# Nanobody mutations against a DUF3870 protein

The target is the DUF3870 domain-containing protein from Evtepia.

Target sequence: MTVPKVFLSGYAKLPDNTTAQKLYNHLVLVVTAESSTGTILDADCTMATELGRRFIRELLVGYALTRGPDPLVERLNQSYYGHLRKALQTCIKGICLQYGELSRSSTAAQ

Starting nanobody, numbered sequentially along the chain: EVQLVESGGGVVQPGGSLRLSCAASGFTISESNMYWYRQAAGIERELIAAILLLGFKFYVDSVKGRFTISRDNSENTMYLQMNSLRAEDTGLYYCARIPRGLVLRMQGINGYASWGQGTLVTVSS

Predicted structure:
């Protein structure tokens, strides 16, 4: 039985990039989530390494977006010390905000 | 006025390949998140691939490794290269655009989406 799912994305500019190429200036984080509970089912991002992408996926999967960003940001801060930490926080906050607008943004659906 | 026109569907044997096109007008494709959905008989449309405005690509598990989404900004056209086709890939394939900031439902019709008419892909021996 397929539960309804949503696709959410977050973007953050990277402050240390000196190139003019905008694509290399950003971190992208995407998640799929159950629509009604906000439970993250899968995640991916534009980190350079597979280990980093898997770490972020494992951190996010199972989190309920209905809890807002703060518990997840705290979990990130306790376990991730890499240079993308602030960018990841920004992406997480954007995804949570996007989820919080779901019923208002999608009320014309169906 | 936003318009999306899919093409490239047809009949192909299992293991074969097809390349779908989605020609866009009324907006600039590189400034939008763009999506491919498919609809098999008797079920809702389902998201299968996305290309986000920064070029990030997403695929559902059932097509990962077999399908490749891309776009040509100079021709304002999105593509779906489908390799190693299987019988379960049969269906109507739609391209879609969702206005920025709106949440995408992975199954069904998104009310704010702009859709094309669909192009039929039939995989049979």
């Amino acid at each position: 039985m397929t539960v309804p799912k949503v696709f959410l994305s977050g973007y953050a500019k990277l402050p240390d990039n000196t190139t003019a190429q905008k694509l290399y200036n950003h971190l992208v984080l995407v998640v799929t989530a159950e629509s009604s509970t906000g439970t993250i089912l899968d995640a991916d991002c534009t980190m350079a390494t597979e280990l980093g992408r898997r770490f972020i996926r494992e951190l996010l999967v199972g989190y309920a977006l209905t809890r807002g960003p703060d518990p997840l940001v705290e979990r990130l801060n306790q376990s991730y010390y890499g240079h993308l930490r602030k960018a990841l926080q920004t992406c997480i906050k954007g995804i949570c905000l996007q989820y919080g607008e779901l019923s208002r943004s999608s009320t014309a659906a169906q | 006025e936003v318009q999306l026109v899919e093409s490239g569907g047809g009949v192909v044997q299992p293991g074969g390949s097809l390349r779908l096109s989605c020609a866009a007008s009324g907006f600039t494709i590189s400034e939008s998140n763009m999506y491919w959905y498919r609809q098999a008989a008797g079920i809702e449309r389902e998201l299968i691939a996305a290309i986000l405005l920064l070029g990030f690509k997403f695929y559902v598990d059932s097509v990962k490794g077999r399908f490749t989404i891309s776009r040509d900004n100079s021709e304002n056209t999105m593509y779906l290269q489908m390799n190693s086709l299987r019988a379960e890939d049969t269906g109507l394939y739609y391209c879609a655009r969702i206005p920025r900031g709106l949440v995408l439902r992975m199954q069904g019709i998104n009310g704010y989406a702009s859709w094309g008419q669909g192009t039929l892909v039939t995989v049979s021996s």

None of these binders has been made or assayed, so every structure and outcome is a prediction.

## 1. G108R

Gly108, in the binder's CDR3 loop, has no consistent contact with the target. With arginine here, the candidate is predicted to bind much worse than the starting design, which remains the running best. No reliable binding geometry emerges. The loop may need glycine's small size or backbone freedom.

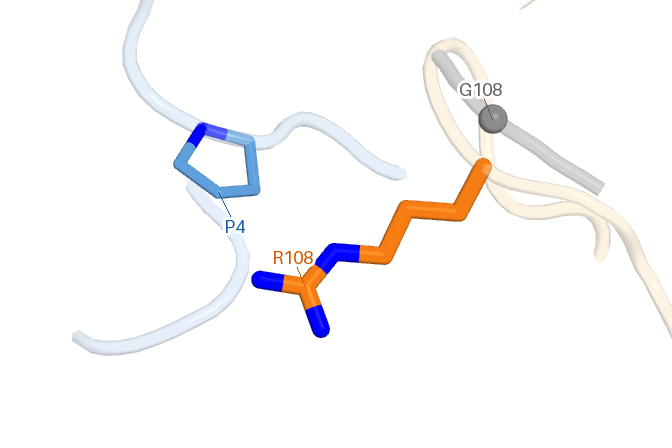
G108R near target Pro4, with the old residue in gray, the new in orange and the target in blue. The close-ups each come from a single predicted structure, whose polar contacts are dashed; the text counts only contacts that most of the models share.

## 2. M106G

Met106 in CDR3 forms a backbone hydrogen bond with target Lys5 and rests against target Lys5, Val6 and Thr32. Mutation to glycine is computed to be highly unfavorable, and the binder's placement becomes uncertain. Glycine can still form backbone hydrogen bonds, so lost packing or added flexibility is the likely cause.

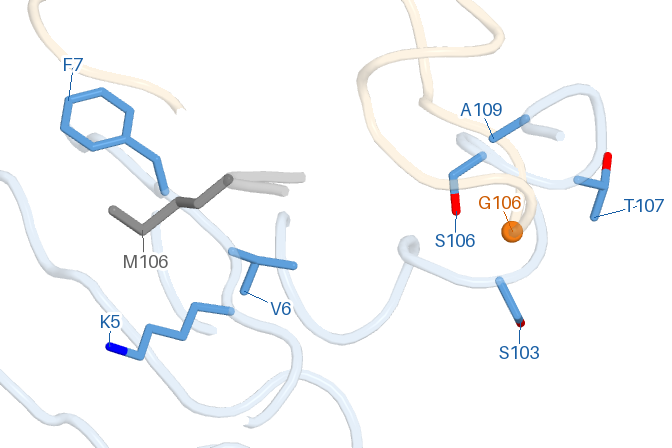
M106G overlaid on the earlier pose, with target residues including Lys5, Val6 and Phe7.

## 3. A50E

Ala50 in CDR2 only grazes target Phe7. Glutamate here is predicted to destabilize the complex severely, and no dependable structure results. A larger, charged side chain probably cannot be accommodated beside the nonpolar ring.

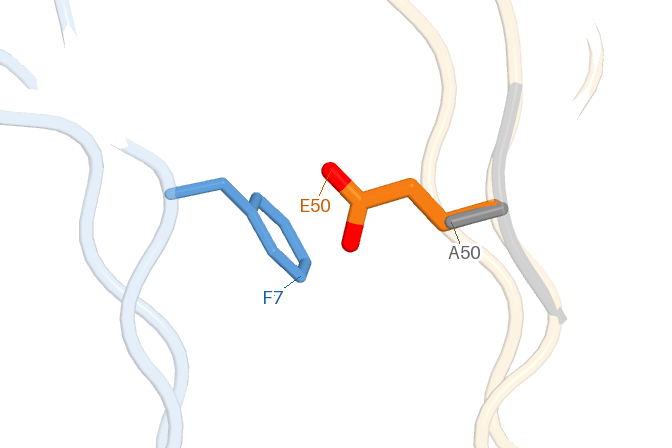
A50E overlaid on the earlier pose, beside target Phe7.

## 4. M106S

Serine replaces binder Met106, which lies against target Lys5, Val6 and Thr32. This candidate is predicted to bind far worse than the running best. Its contacts cannot be assigned, but a short polar group presumably leaves methionine's space unfilled.

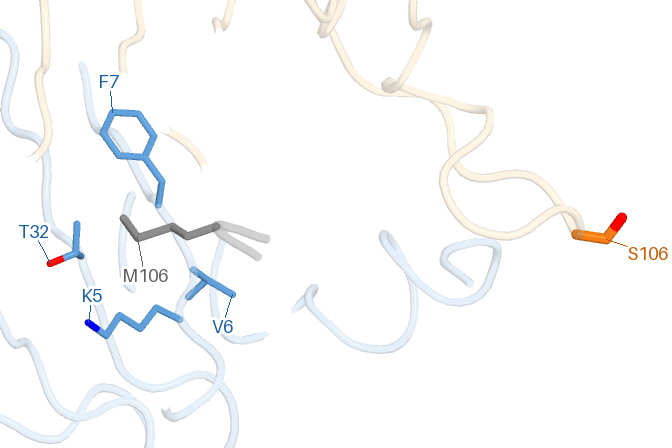
M106S overlaid on the earlier pose, with target Lys5, Val6, Phe7 and Thr32.

## 5. G108S

Binder Gly108, which has no lasting target partner, becomes serine. The mutation is computed to be unfavorable, though less so than arginine, and the binding geometry is again uncertain. That even a small side chain carries a cost suggests a tight space or a backbone shape suited to glycine.

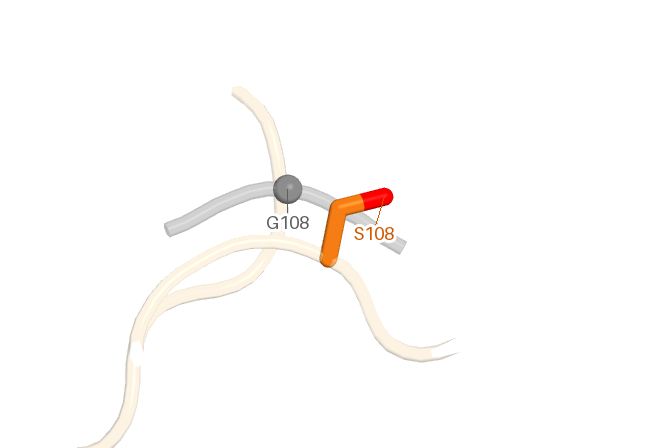
G108S, with no target residue near enough to be drawn.

## 6. F58L

Phe58 in CDR2 sits against target Phe7 and Thr32. Leucine in its place is predicted to destabilize the complex greatly, leaving no well-defined arrangement. Hydrophobicity alone seems insufficient, since leucine lacks the ring's reach and flat face.

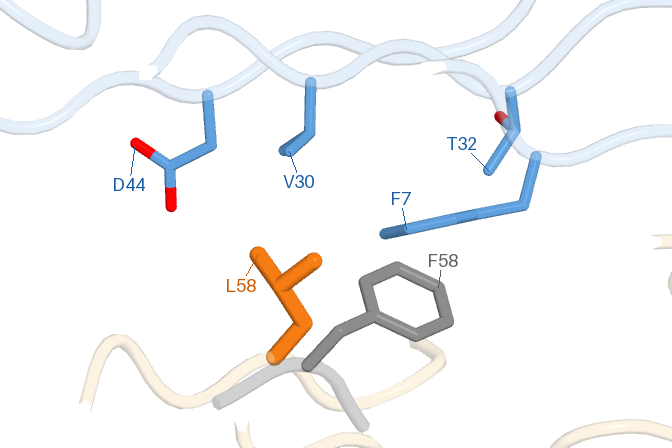
F58L with target Phe7, Val30, Thr32 and Asp44.

## 7. F58S

Serine replaces the same binder ring, the neighbor of target Phe7 and Thr32. The candidate is predicted to bind much worse and cannot be placed reliably. Taken together, the leucine and serine results suggest that this position needs a large aromatic surface.

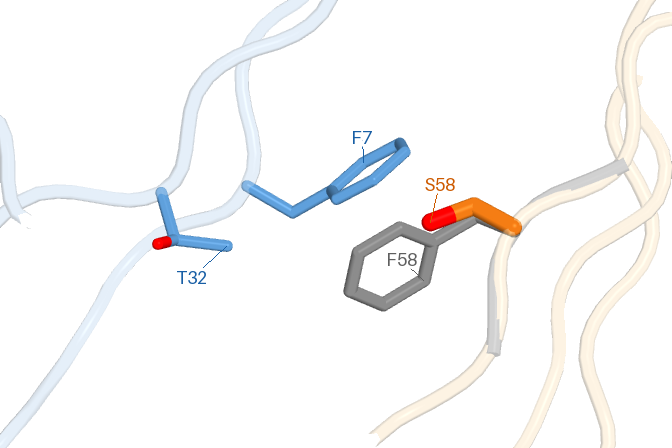
F58S overlaid on the earlier pose, with target Phe7 and Thr32.

## 8. M106Q

Glutamine roughly matches the length of binder Met106, which contacts target Lys5, Val6 and Thr32. The exchange is computed to be strongly unfavorable and yields no trustworthy geometry. Alongside glycine and serine, it implies that the site needs both length and nonpolar character.

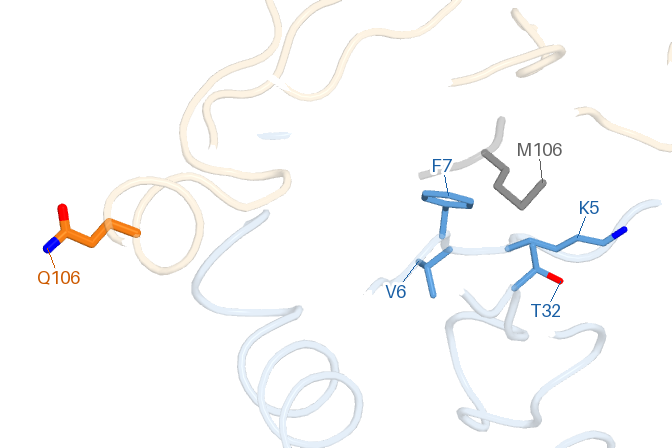
M106Q overlaid on the earlier pose, with target Lys5, Val6, Phe7 and Thr32.

## 9. F56Y

Phe56 in CDR2 lies across target Val28, Val30, Asp44 and Thr46. With tyrosine here, the candidate is predicted to bind better and becomes the running best.

The ring still meets target Val30, Asp44 and Thr46, and now forms a hydrogen bond to Asp44. The added hydroxyl probably explains the gain, as it suits a site where nonpolar surface borders a carboxylate. A close approach between like charges, binder Asp61 and target Asp42, also disappears, which may help.

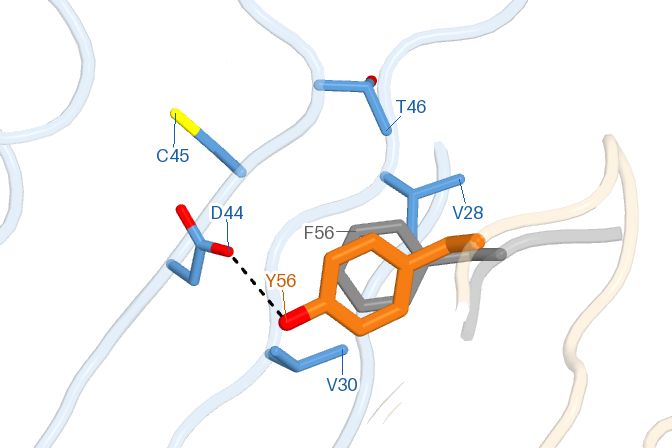
F56Y with target Val28, Val30, Asp44, Cys45 and Thr46.

## 10. R100M

In the running best, Arg100 of CDR3 leans on target Tyr11. Methionine here is predicted to destabilize the complex. It makes only glancing contact with that ring, so reduced packing is a plausible cause. Indirect effects may contribute: binder Arg105 loses its hydrogen bond to target Ser106, and binder Asp61 again approaches target Asp42.

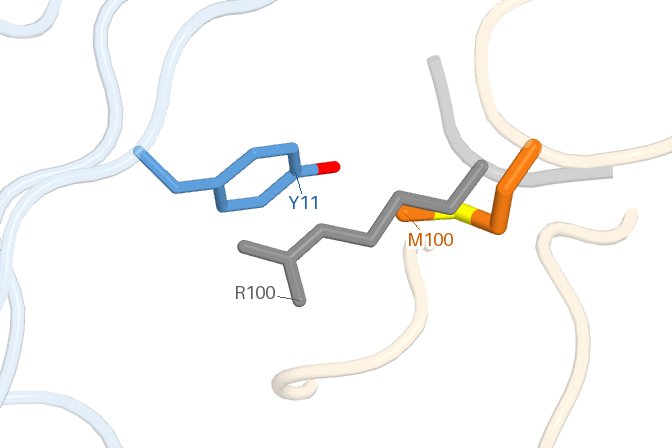
R100M beside target Tyr11.

## 11. L52R

Leu52 in CDR2 is one of the binder side chains surrounding target Phe7. Arginine is computed to be very unfavorable here, and the complex has no convincing model. As with A50E, the likely problem is bulk and charge forced into a hydrophobic cluster.

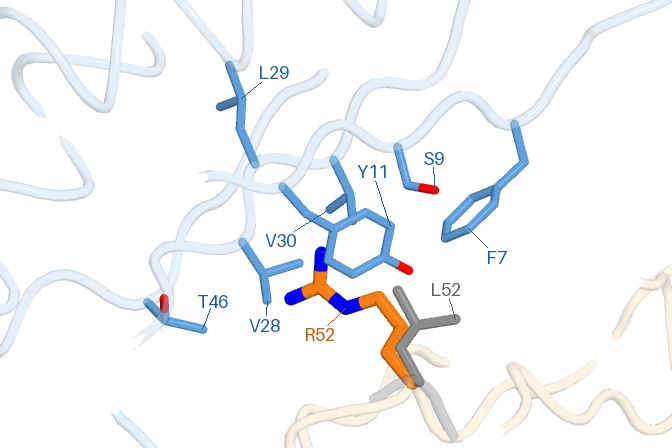
L52R overlaid on the earlier pose, with target residues including Phe7, Ser9, Val28 and Val30.

## 12. Q107R

Gln107 in CDR3 forms a hydrogen bond to the backbone of target Lys5. The arginine candidate is predicted to bind worse. The new side chain touches target Thr2 and no longer makes that bond, suggesting that glutamine's shorter amide fits the backbone better. Elsewhere, binder Leu54 gains contact with target Tyr11, while binder Phe58 and Arg105 lose their links to target Thr32 and Ser106, respectively.

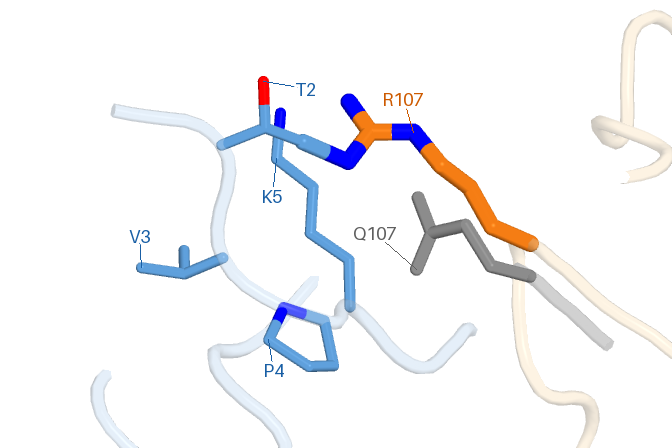
Q107R with target Thr2, Val3, Pro4 and Lys5.

## 13. Y56R

Binder Tyr56 covers target Val30, Asp44 and Thr46 and hydrogen-bonds to Asp44. Replacing it with arginine is predicted to destabilize the complex sharply, and the binding mode becomes unclear. Although arginine could in principle pair with the aspartate, that apparently cannot substitute for the aromatic packing shared by phenylalanine and tyrosine.

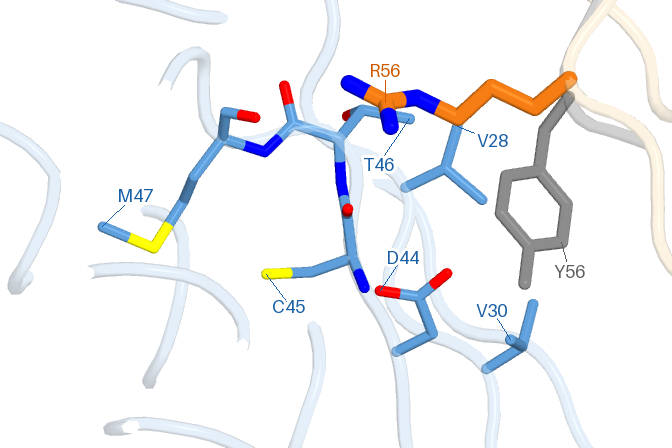
Y56R overlaid on the earlier pose, with target residues including Val28, Val30, Asp44 and Thr46.

## 14. R105L

Arg105 in CDR3 makes a hydrogen bond to target Ser106. Mutation to leucine is computed to be unfavorable. Leucine merely brushes target Lys5 and Val6, so it probably gives up a polar contact for little packing in return.

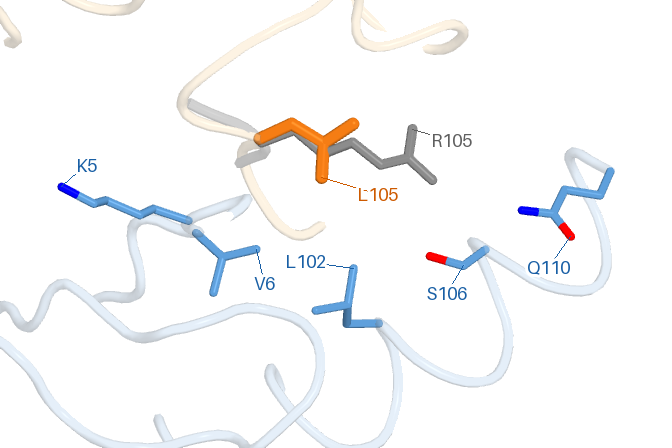
R105L with target Lys5, Val6, Leu102, Ser106 and Gln110.

## 15. L54F

In the running best, Leu54 of CDR2 contacts target Tyr24 and His26. Phenylalanine is predicted to stabilize the complex, and F56Y/L54F is carried forward. The new ring lies against target Tyr11, His26 and Val28. Its broader face likely covers this largely aromatic patch more fully than leucine can.

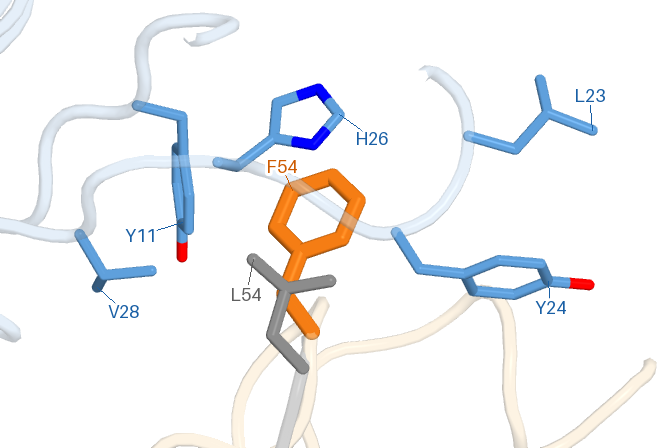
L54F with target Tyr11, Leu23, Tyr24, His26 and Val28.

## 16. L104V

Leu104 in CDR3 touches target Phe7 and shares a backbone hydrogen bond with it. With valine, the candidate is predicted to bind better, making it the running best.

Both interactions persist, and binder Arg100 regains contact with target Tyr11. The local contacts do not explain the gain. One possibility is that β-branched valine favors the extended backbone needed to pair with the target strand.

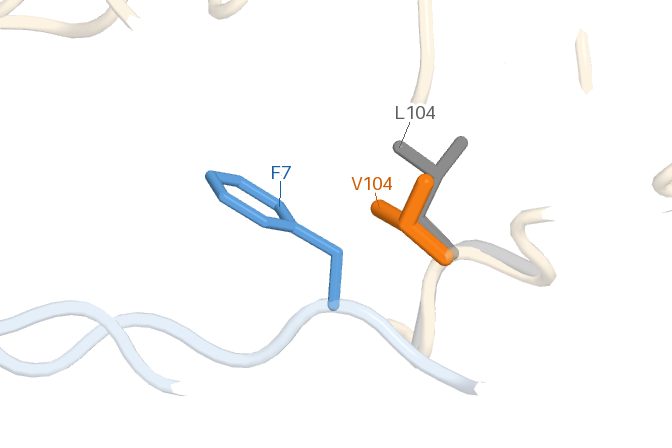
L104V beside target Phe7.

## What the predictions favor

The best design overall is L54F/F56Y/L104V. It is predicted to bind far better than the starting design, and its interface is modelled with confidence.

Final sequence: EVQLVESGGGVVQPGGSLRLSCAASGFTISESNMYWYRQAAGIERELIAAILLFGYKFYVDSVKGRFTISRDNSENTMYLQMNSLRAEDTGLYYCARIPRGLVVRMQGINGYASWGQGTLVTVSS

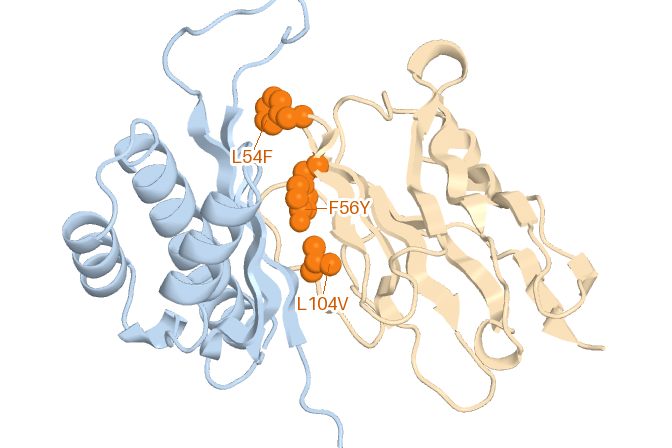
The whole final complex, with the target in pale blue, the binder in pale orange and the side chains of L54F/F56Y/L104V as orange spheres.

The predictions favor a hydrophobic enclosure around target Phe7, supplied by binder Tyr35, Leu47, Leu52, Phe58, Val104 and Met106. Among the residues compared, the preferences are an aromatic ring at binder position 58, a long nonpolar chain at 106, leucine at 52 and a small residue at nearby 50.

Along the target strand, binder Val104 and Met106 pair their backbones with target Phe7 and Lys5, and binder Gln107 adds a hydrogen bond to the backbone of that lysine. Binder Val103, which is not varied here, fits against target Val6, Leu8, Gln98 and Leu102.

Across the neighboring strands, aromatic side chains are favored: binder Phe54 against target Tyr11, His26 and Val28, and binder Tyr56 with its hydrogen bond to target Asp44. Arginine is preferred to the nonpolar replacements at binder positions 100 and 105, although Arg105 shows no steady contact in the final model.

The predictions argue against bulky charged residues at binder positions 50, 52 and 56, removal of the ring at 58, short or polar residues at 106, arginine at 107, and replacement of Gly108.